Fitting an antibody to a bacterial DUF4258 protein

The surface this antibody covered ran from a loop near the target's N terminus, across a helix bearing a histidine and two arginines, to a valine-rich patch of strands. The target was a bacterial DUF4258 domain-containing protein.

Target sequence: MRFHYSKHLHEELDRRKISRKLLEQVLQGPEQKVPEVDNVTCYQSQVEIEGKPCLLRVMVNETVDPPVVVTVYRTSKISKYWRVP

Starting antibody Fv: VH: EVQLVQSGAEVKKPGASVKVSCKASGYTFTYDYIHWVRQAPGQGLEWIGYILIAFGETTYRRKFQGRVTMTADTSTSTVYMELSSLRSEDTAVYYCAREEILTSDFPYWGQGTLVTVSS VL: DVQVTQSPSSLSASVGDRVTITCRSSQSLYHSYYGNLLSWYLHKPGKAPQLLIYEASKRASGVPDRFSGSGSGTDFTLTISSLQPEDFATYYCQQSFGLPWTFGQGTKVEIK

Predicted starting complex, target first:
Amino acid sequence: MRFHYSKHLHEELDRRKISRKLLEQVLQGPEQKVPEVDNVTCYQSQVEIEGKPCLLRVMVNETVDPPVVVTVYRTSKISKYWRVP
Amino acid sequence: EVQLVQSGAEVKKPGASVKVSCKASGYTFTYDYIHWVRQAPGQGLEWIGYILIAFGETTYRRKFQGRVTMTADTSTSTVYMELSSLRSEDTAVYYCAREEILTSDFPYWGQGTLVTVSS
Amino acid sequence: DVQVTQSPSSLSASVGDRVTITCRSSQSLYHSYYGNLLSWYLHKPGKAPQLLIYEASKRASGVPDRFSGSGSGTDFTLTISSLQPEDFATYYCQQSFGLPWTFGQGTKVEIK
Repeated sequence: MRFHYSKHLHEELDRRKISRKLLEQVLQGPEQKVPEVDNVTCYQSQVEIEGKPCLLRVMVNETVDPPVVVTVYRTSKISKYWRVP
Repeated sequence: EVQLVQSGAEVKKPGASVKVSCKASGYTFTYDYIHWVRQAPGQGLEWIGYILIAFGETTYRRKFQGRVTMTADTSTSTVYMELSSLRSEDTAVYYCAREEILTSDFPYWGQGTLVTVSS
Repeated sequence: DVQVTQSPSSLSASVGDRVTITCRSSQSLYHSYYGNLLSWYLHKPGKAPQLLIYEASKRASGVPDRFSGSGSGTDFTLTISSLQPEDFATYYCQQSFGLPWTFGQGTKVEIK
């Protein structure tokens, strides 16, 4: 699946210390896809960064083709965002 | 229909601060980049910086670093630009503008806010 | 910093004239993925700037066909093929290739 990246994405990856490889793994195989506001869908997976578990959350605008990666961040607050069947 | 509505004109003395607001109307813009651009009388457009609303993350043009602060309130879809230590050369119309992130341009602008710095 | 310089600073023209404005960048604005990161705006006193052209040559939504952009790399041109009464304004080019984003100094198009 192909995605458009904004120019901002490179700066955000650096600022938030998220590897491009990890971002691409989540985009190609997200563990969950969760609706967000502003026509954004969150692609999210539980990952380990620097030995610590966290949730990688990737905000994707799917209303355009190809979809646009709007922003990415990580959080330790997994239970806040993780969907349980 | 995207609209950016700014706060009204301000008159300030040198050394004071001004805080200009920019509110999105008819749509929530949590993951948008909002830029600020000014135009002093008889001058061209000058880029000041931007804020990513969702995280309050900012980038400022070097000449404004230390004097400008941009903040956001996602619950009201409003961004703020505060400029401190005002000088007469800060007299300008201040615009907020929404970035189109794929093309890195400004299709949407606020109506502008005149800030006058006079003794 | 990436600087963009417009020419001319001002011009006088009549309705129906063909108008050409140039923008020159201190370095190439071409990105292999994003294209030419140069845009053109129209600005009238008391109004917000209006996006005319993005990616050097693409017309923004609702912009009349008489506006066209061309160029690549460091040299760009905005052309108004037949000037209309509503086109008397100041025009700005703007680069978004590198931070800080910068505008040209402007070109004022005045009625002759």

Antibody residues carry H: for the heavy chain or L: for the light chain, numbered sequentially along each. Unprefixed residues, such as histidine H8, are the target's. All structures and binding changes were computed, not measured. Each candidate was made from the best design so far, the incumbent, and compared with it.

The first candidate combined E to Y at position H:57 with I to E at position H:101. The original glutamate formed salt bridges with R15 and R16, while the isoleucine lay against S6, V68 and V70. The pair ranked far lower. No reliable pose emerged, though removing salt bridges and placing a charge beside valines could both have been costly.

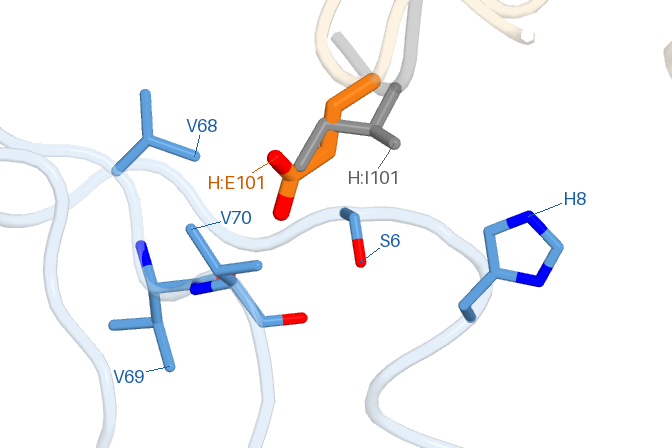
I to E at H:101, overlaid on the earlier pose near S6, V68 and V70, with the old side chain gray, the new orange and target residues blue. Each close-up shows one of several predicted models, with close polar atoms joined by dashes; only those that persist from model to model count as bonds in the text.

Next came Y to F at position H:31, in CDR-H1, where the tyrosine hydrogen-bonded to E36 and touched V40 and M59. The substitution was predicted to be tolerated, ranking about level, and the incumbent stayed. Phenylalanine lost the hydrogen bond but kept the packing, suggesting that the ring mattered more than its hydroxyl.

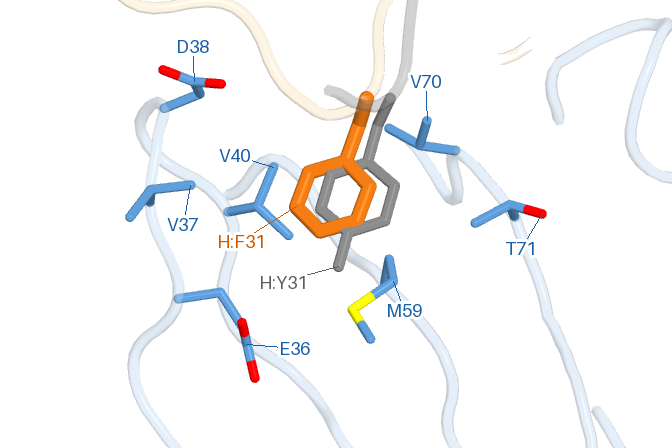
Y to F at H:31, beside E36, V40 and M59.

T to D at position H:28 arrived with F to L at position L:97. The threonine rested against D38, and the phenylalanine had a backbone hydrogen bond to K7. This candidate was predicted to bind better and became the incumbent. H:D28 touched V37 and made a backbone hydrogen bond to D38, replacing one from H:T30. H:Y31 also reached V37, while L:L97 kept the K7 bond. This comparison alone could not credit either substitution.

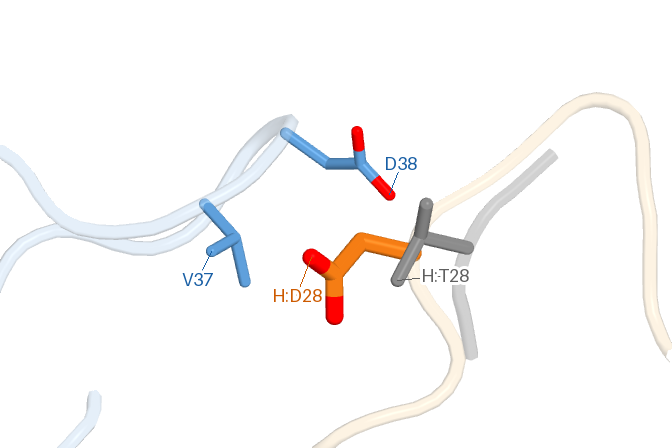
T to D at H:28, beside V37 and D38.

Another candidate paired Y to P at position H:31 with I to M at position H:101. The tyrosine bonded to E36 and covered V37, M59 and T71; the isoleucine met S6 and V70. The result was expected to be a much weaker binder. It could not be placed confidently. Proline may have distorted its loop, or methionine may have fitted poorly.

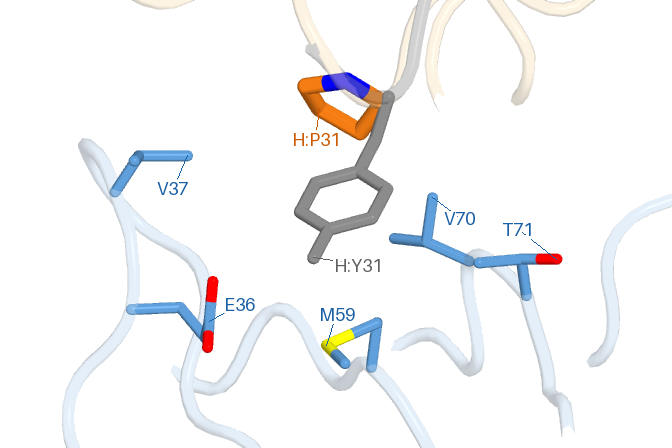
Y to P at H:31, overlaid on the earlier pose near E36, V37 and M59.

In CDR-L1, Y to M at position L:34 replaced a residue that lay along S6 and K7 and hydrogen-bonded to the backbone of Y5, S6 and K7. It ranked worse. The antibody adopted a different pose, with methionine against Y5, perhaps because the lost bonds had anchored it to this loop.

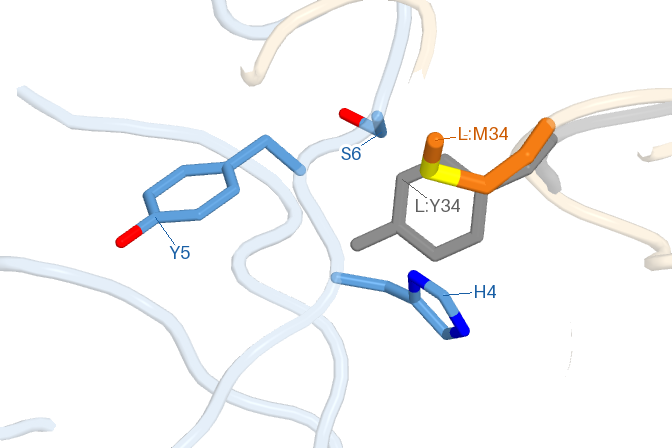
Y to M at L:34 near H4, Y5 and S6, with the old binder overlaid on the new pose.

D to T at position H:28 restored the original residue where aspartate contacted V37 and D38. The candidate was predicted to bind worse. Threonine touched only D38, and the backbone bond returned to H:T30. Since L:L97 remained, this isolated a modelled benefit from the aspartate.

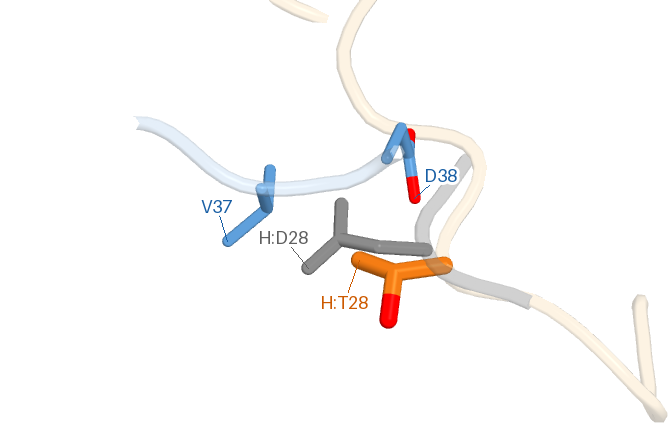
D to T at H:28, beside V37 and D38.

Then came Y to T at position H:33, whose tyrosine leaned on H8 and hydrogen-bonded to E12. This was predicted to be very damaging. No dependable pose resulted, but threonine was probably too short to reach both helix residues.

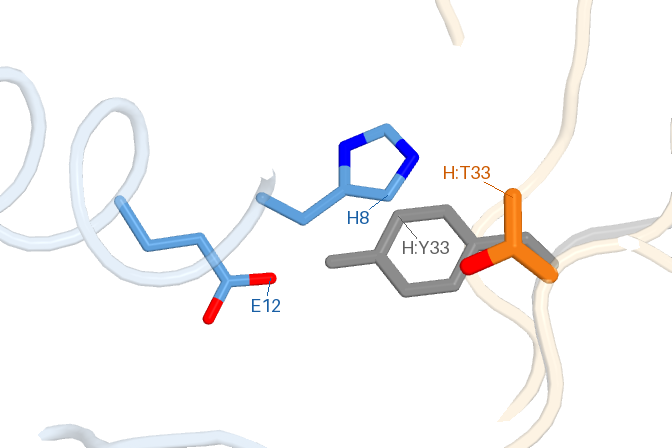
Y to T at H:33, near H8 and E12.

Y to F at position H:33 was coupled with E to D at position H:99. Alongside the tyrosine's contacts with H8 and E12, the glutamate touched and hydrogen-bonded to H8. Together they ranked far worse, with no trustworthy pose. Deleting a hydroxyl and shortening an acid are small changes, yet either could have broken a hydrogen bond to the helix.

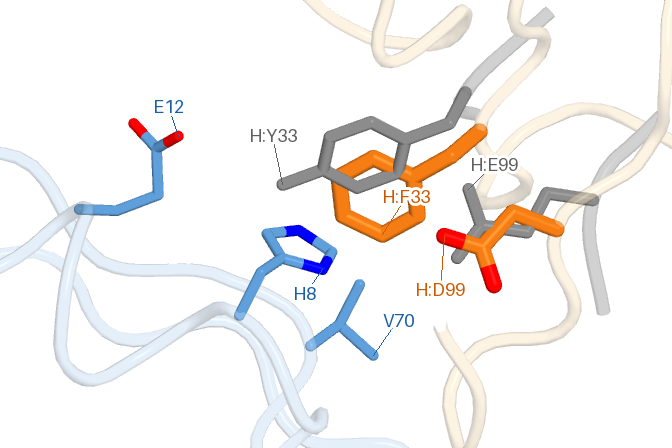
Y to F at H:33 and E to D at H:99, near H8, E12 and V70.

E to S at position H:57 changed only the partner of R15 and R16. Predicted binding was much worse. The pose was uncertain, but a short, neutral serine presumably could not replace the attraction between an acid and two arginines.

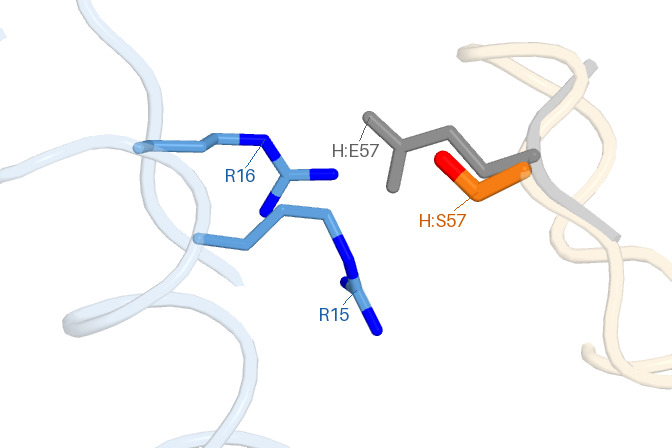
E to S at H:57, overlaid on the earlier pose near R15 and R16.

E to Y at position H:57, now alone, put a larger residue in place of the same salt-bridging glutamate. It too ranked far lower. Tyrosine touched and hydrogen-bonded to R15, but the pose shifted and H:Y33 lost its bond to E12. With small and large neutral residues both disfavored, negative charge was the likely requirement.

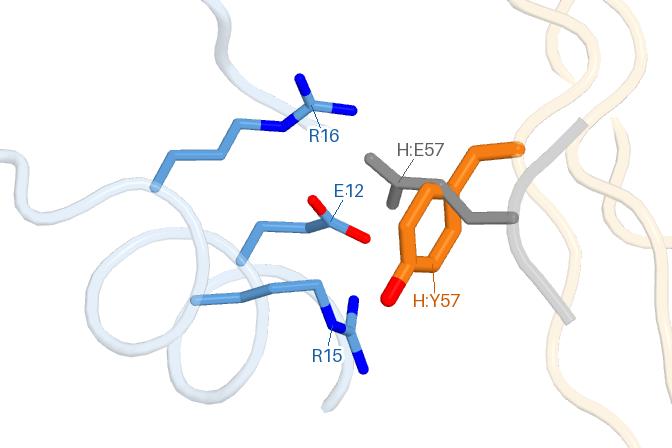
E to Y at H:57, near E12, R15 and R16.

In CDR-H3, L to T at position H:102 altered a residue resting on H4 and V68. The substitution was predicted to be advantageous and was carried forward. Threonine kept both contacts, while L:Y33 lost a hydrogen bond to H4. A smaller, more polar residue may suit the neighboring histidine, but the contacts did not explain the gain.

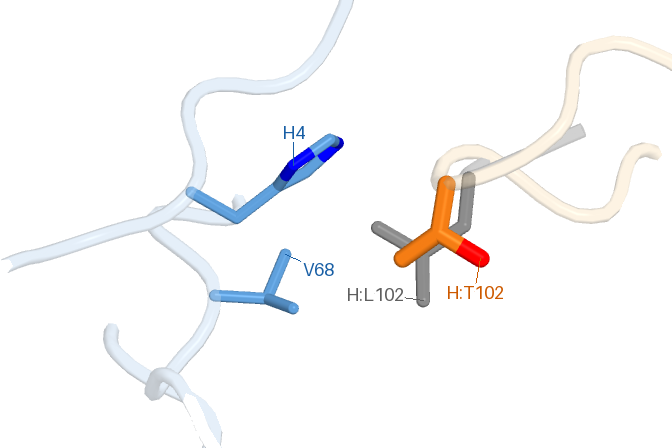
L to T at H:102, beside H4 and V68.

Y to W at position H:50 enlarged a ring lying against H8. This candidate ranked higher and took over as the incumbent. Tryptophan had the same partner, and its broader ring may have covered the histidine more fully.

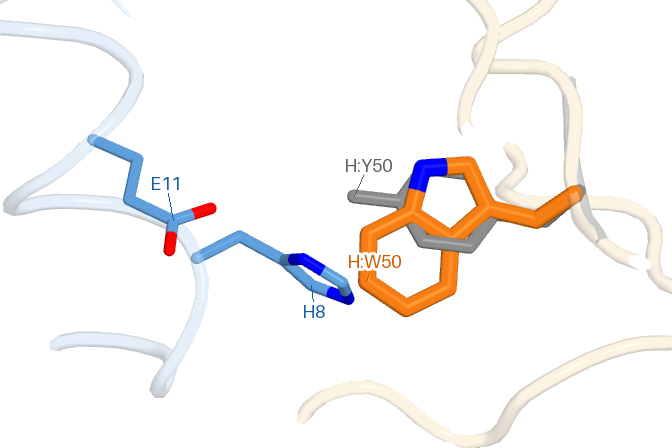
Y to W at H:50, near H8 and E11.

I to H at position H:101 exchanged the side chain touching S6 and V70. The outcome was a far lower rank. Histidine retained V70 but lost S6, suggesting that a polar ring fitted this partly hydrophobic spot less well than a branched hydrocarbon.

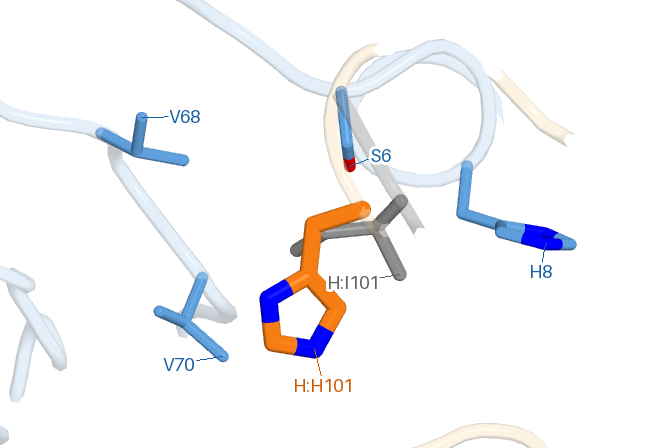
I to H at H:101, near S6, V68 and V70.

D to V at position H:28 replaced the aspartate that met V37 and bonded to D38. This design was expected to be a far weaker binder. Valine only grazed D38, and H:Y31 lost V37. As threonine had also ranked lower, a beta-branched residue here may have seated the loop less well.

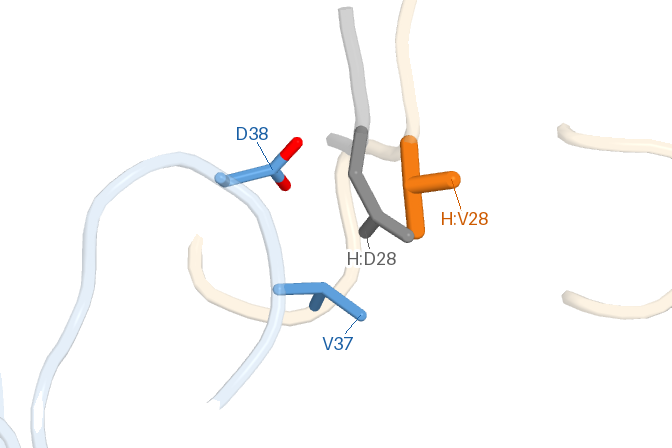
D to V at H:28, beside V37 and D38.

Two reversions came together, D to T at position H:28 and W to Y at position H:50, affecting the aspartate's contacts with V37 and D38 and the tryptophan's with H8. They were predicted to be strongly damaging. Threonine scarcely reached V37 or D38, H:Y31 lost V37, and the restored tyrosine still met H8. The result agreed with each position's earlier single comparison.

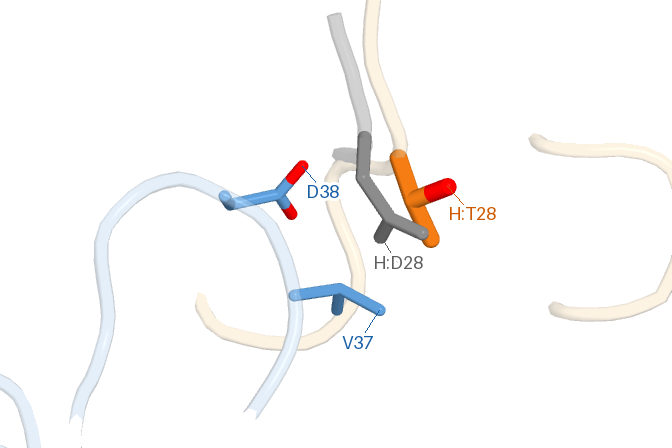
D to T at H:28, with V37 and D38.

W to L at position H:50 accompanied Y to M at position L:34. The tryptophan covered H8, and the tyrosine engaged the loop from H4 to K7. The candidate ranked much worse. In a different pose, leucine merely brushed R2 and methionine lay against H4 and Y5. Losing either aromatic residue could have contributed.

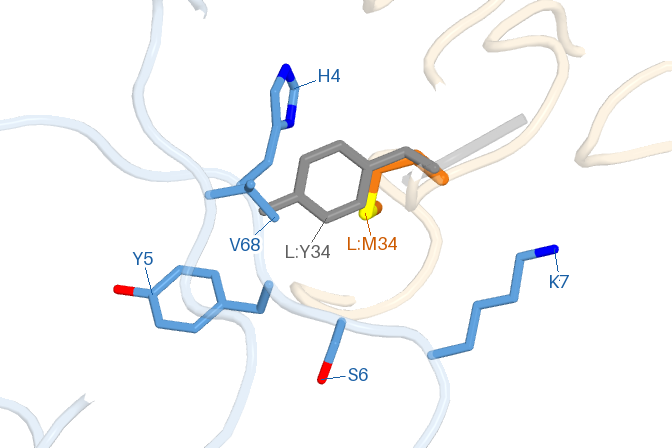
Y to M at L:34 near H4, Y5, S6 and K7, with the old binder overlaid on the new pose.

F to Y at position H:55 added a hydroxyl to a ring touching R16 and Y73. It was predicted to bind far worse. Tyrosine kept Y73 but traded R16 for T71, and H:E57 now sat close to E12. Repulsion between those acids may have contributed.

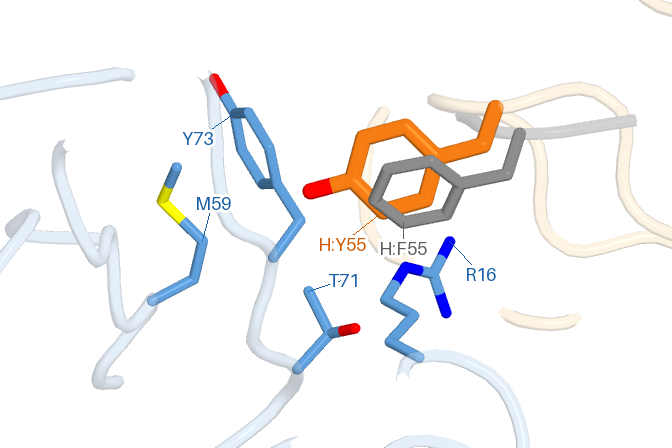
F to Y at H:55, near R16, T71 and Y73.

The best design overall ranked far above the start. It carried T to D at position H:28, Y to W at position H:50, L to T at position H:102 and F to L at position L:97, the last never tested alone.

Final antibody Fv: VH: EVQLVQSGAEVKKPGASVKVSCKASGYDFTYDYIHWVRQAPGQGLEWIGWILIAFGETTYRRKFQGRVTMTADTSTSTVYMELSSLRSEDTAVYYCAREEITTSDFPYWGQGTLVTVSS VL: DVQVTQSPSSLSASVGDRVTITCRSSQSLYHSYYGNLLSWYLHKPGKAPQLLIYEASKRASGVPDRFSGSGSGTDFTLTISSLQPEDFATYYCQQSLGLPWTFGQGTKVEIK

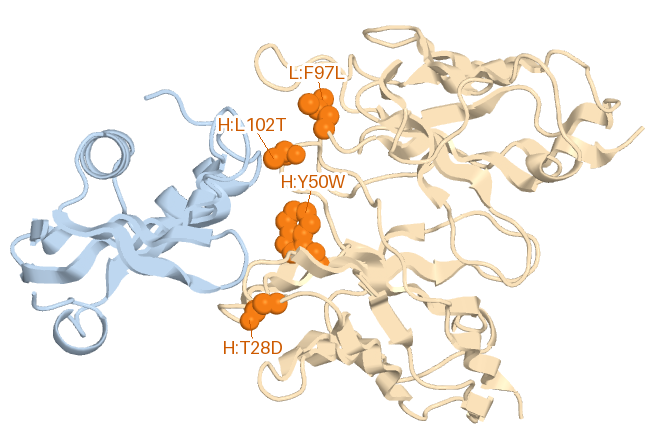
The final complex, with the target pale blue, the binder pale orange and the substituted side chains as orange spheres.

Against the helix, the predictions favored an acid at H:57 facing R15 and R16, with H:Y33, H:W50 and H:E99 gathered around H8 and a hydroxyl-free phenylalanine at H:55. Along the N-terminal loop, they preferred a tyrosine at L:34 bonding to the backbone. Toward the strands, they favored aspartate at H:28, an aromatic ring at H:31, hydrophobic isoleucine at H:101 and small threonine at H:102. They argued against neutralizing H:57, putting polar residues at H:101, using threonine or valine at H:28, and removing the rings at H:33 or L:34.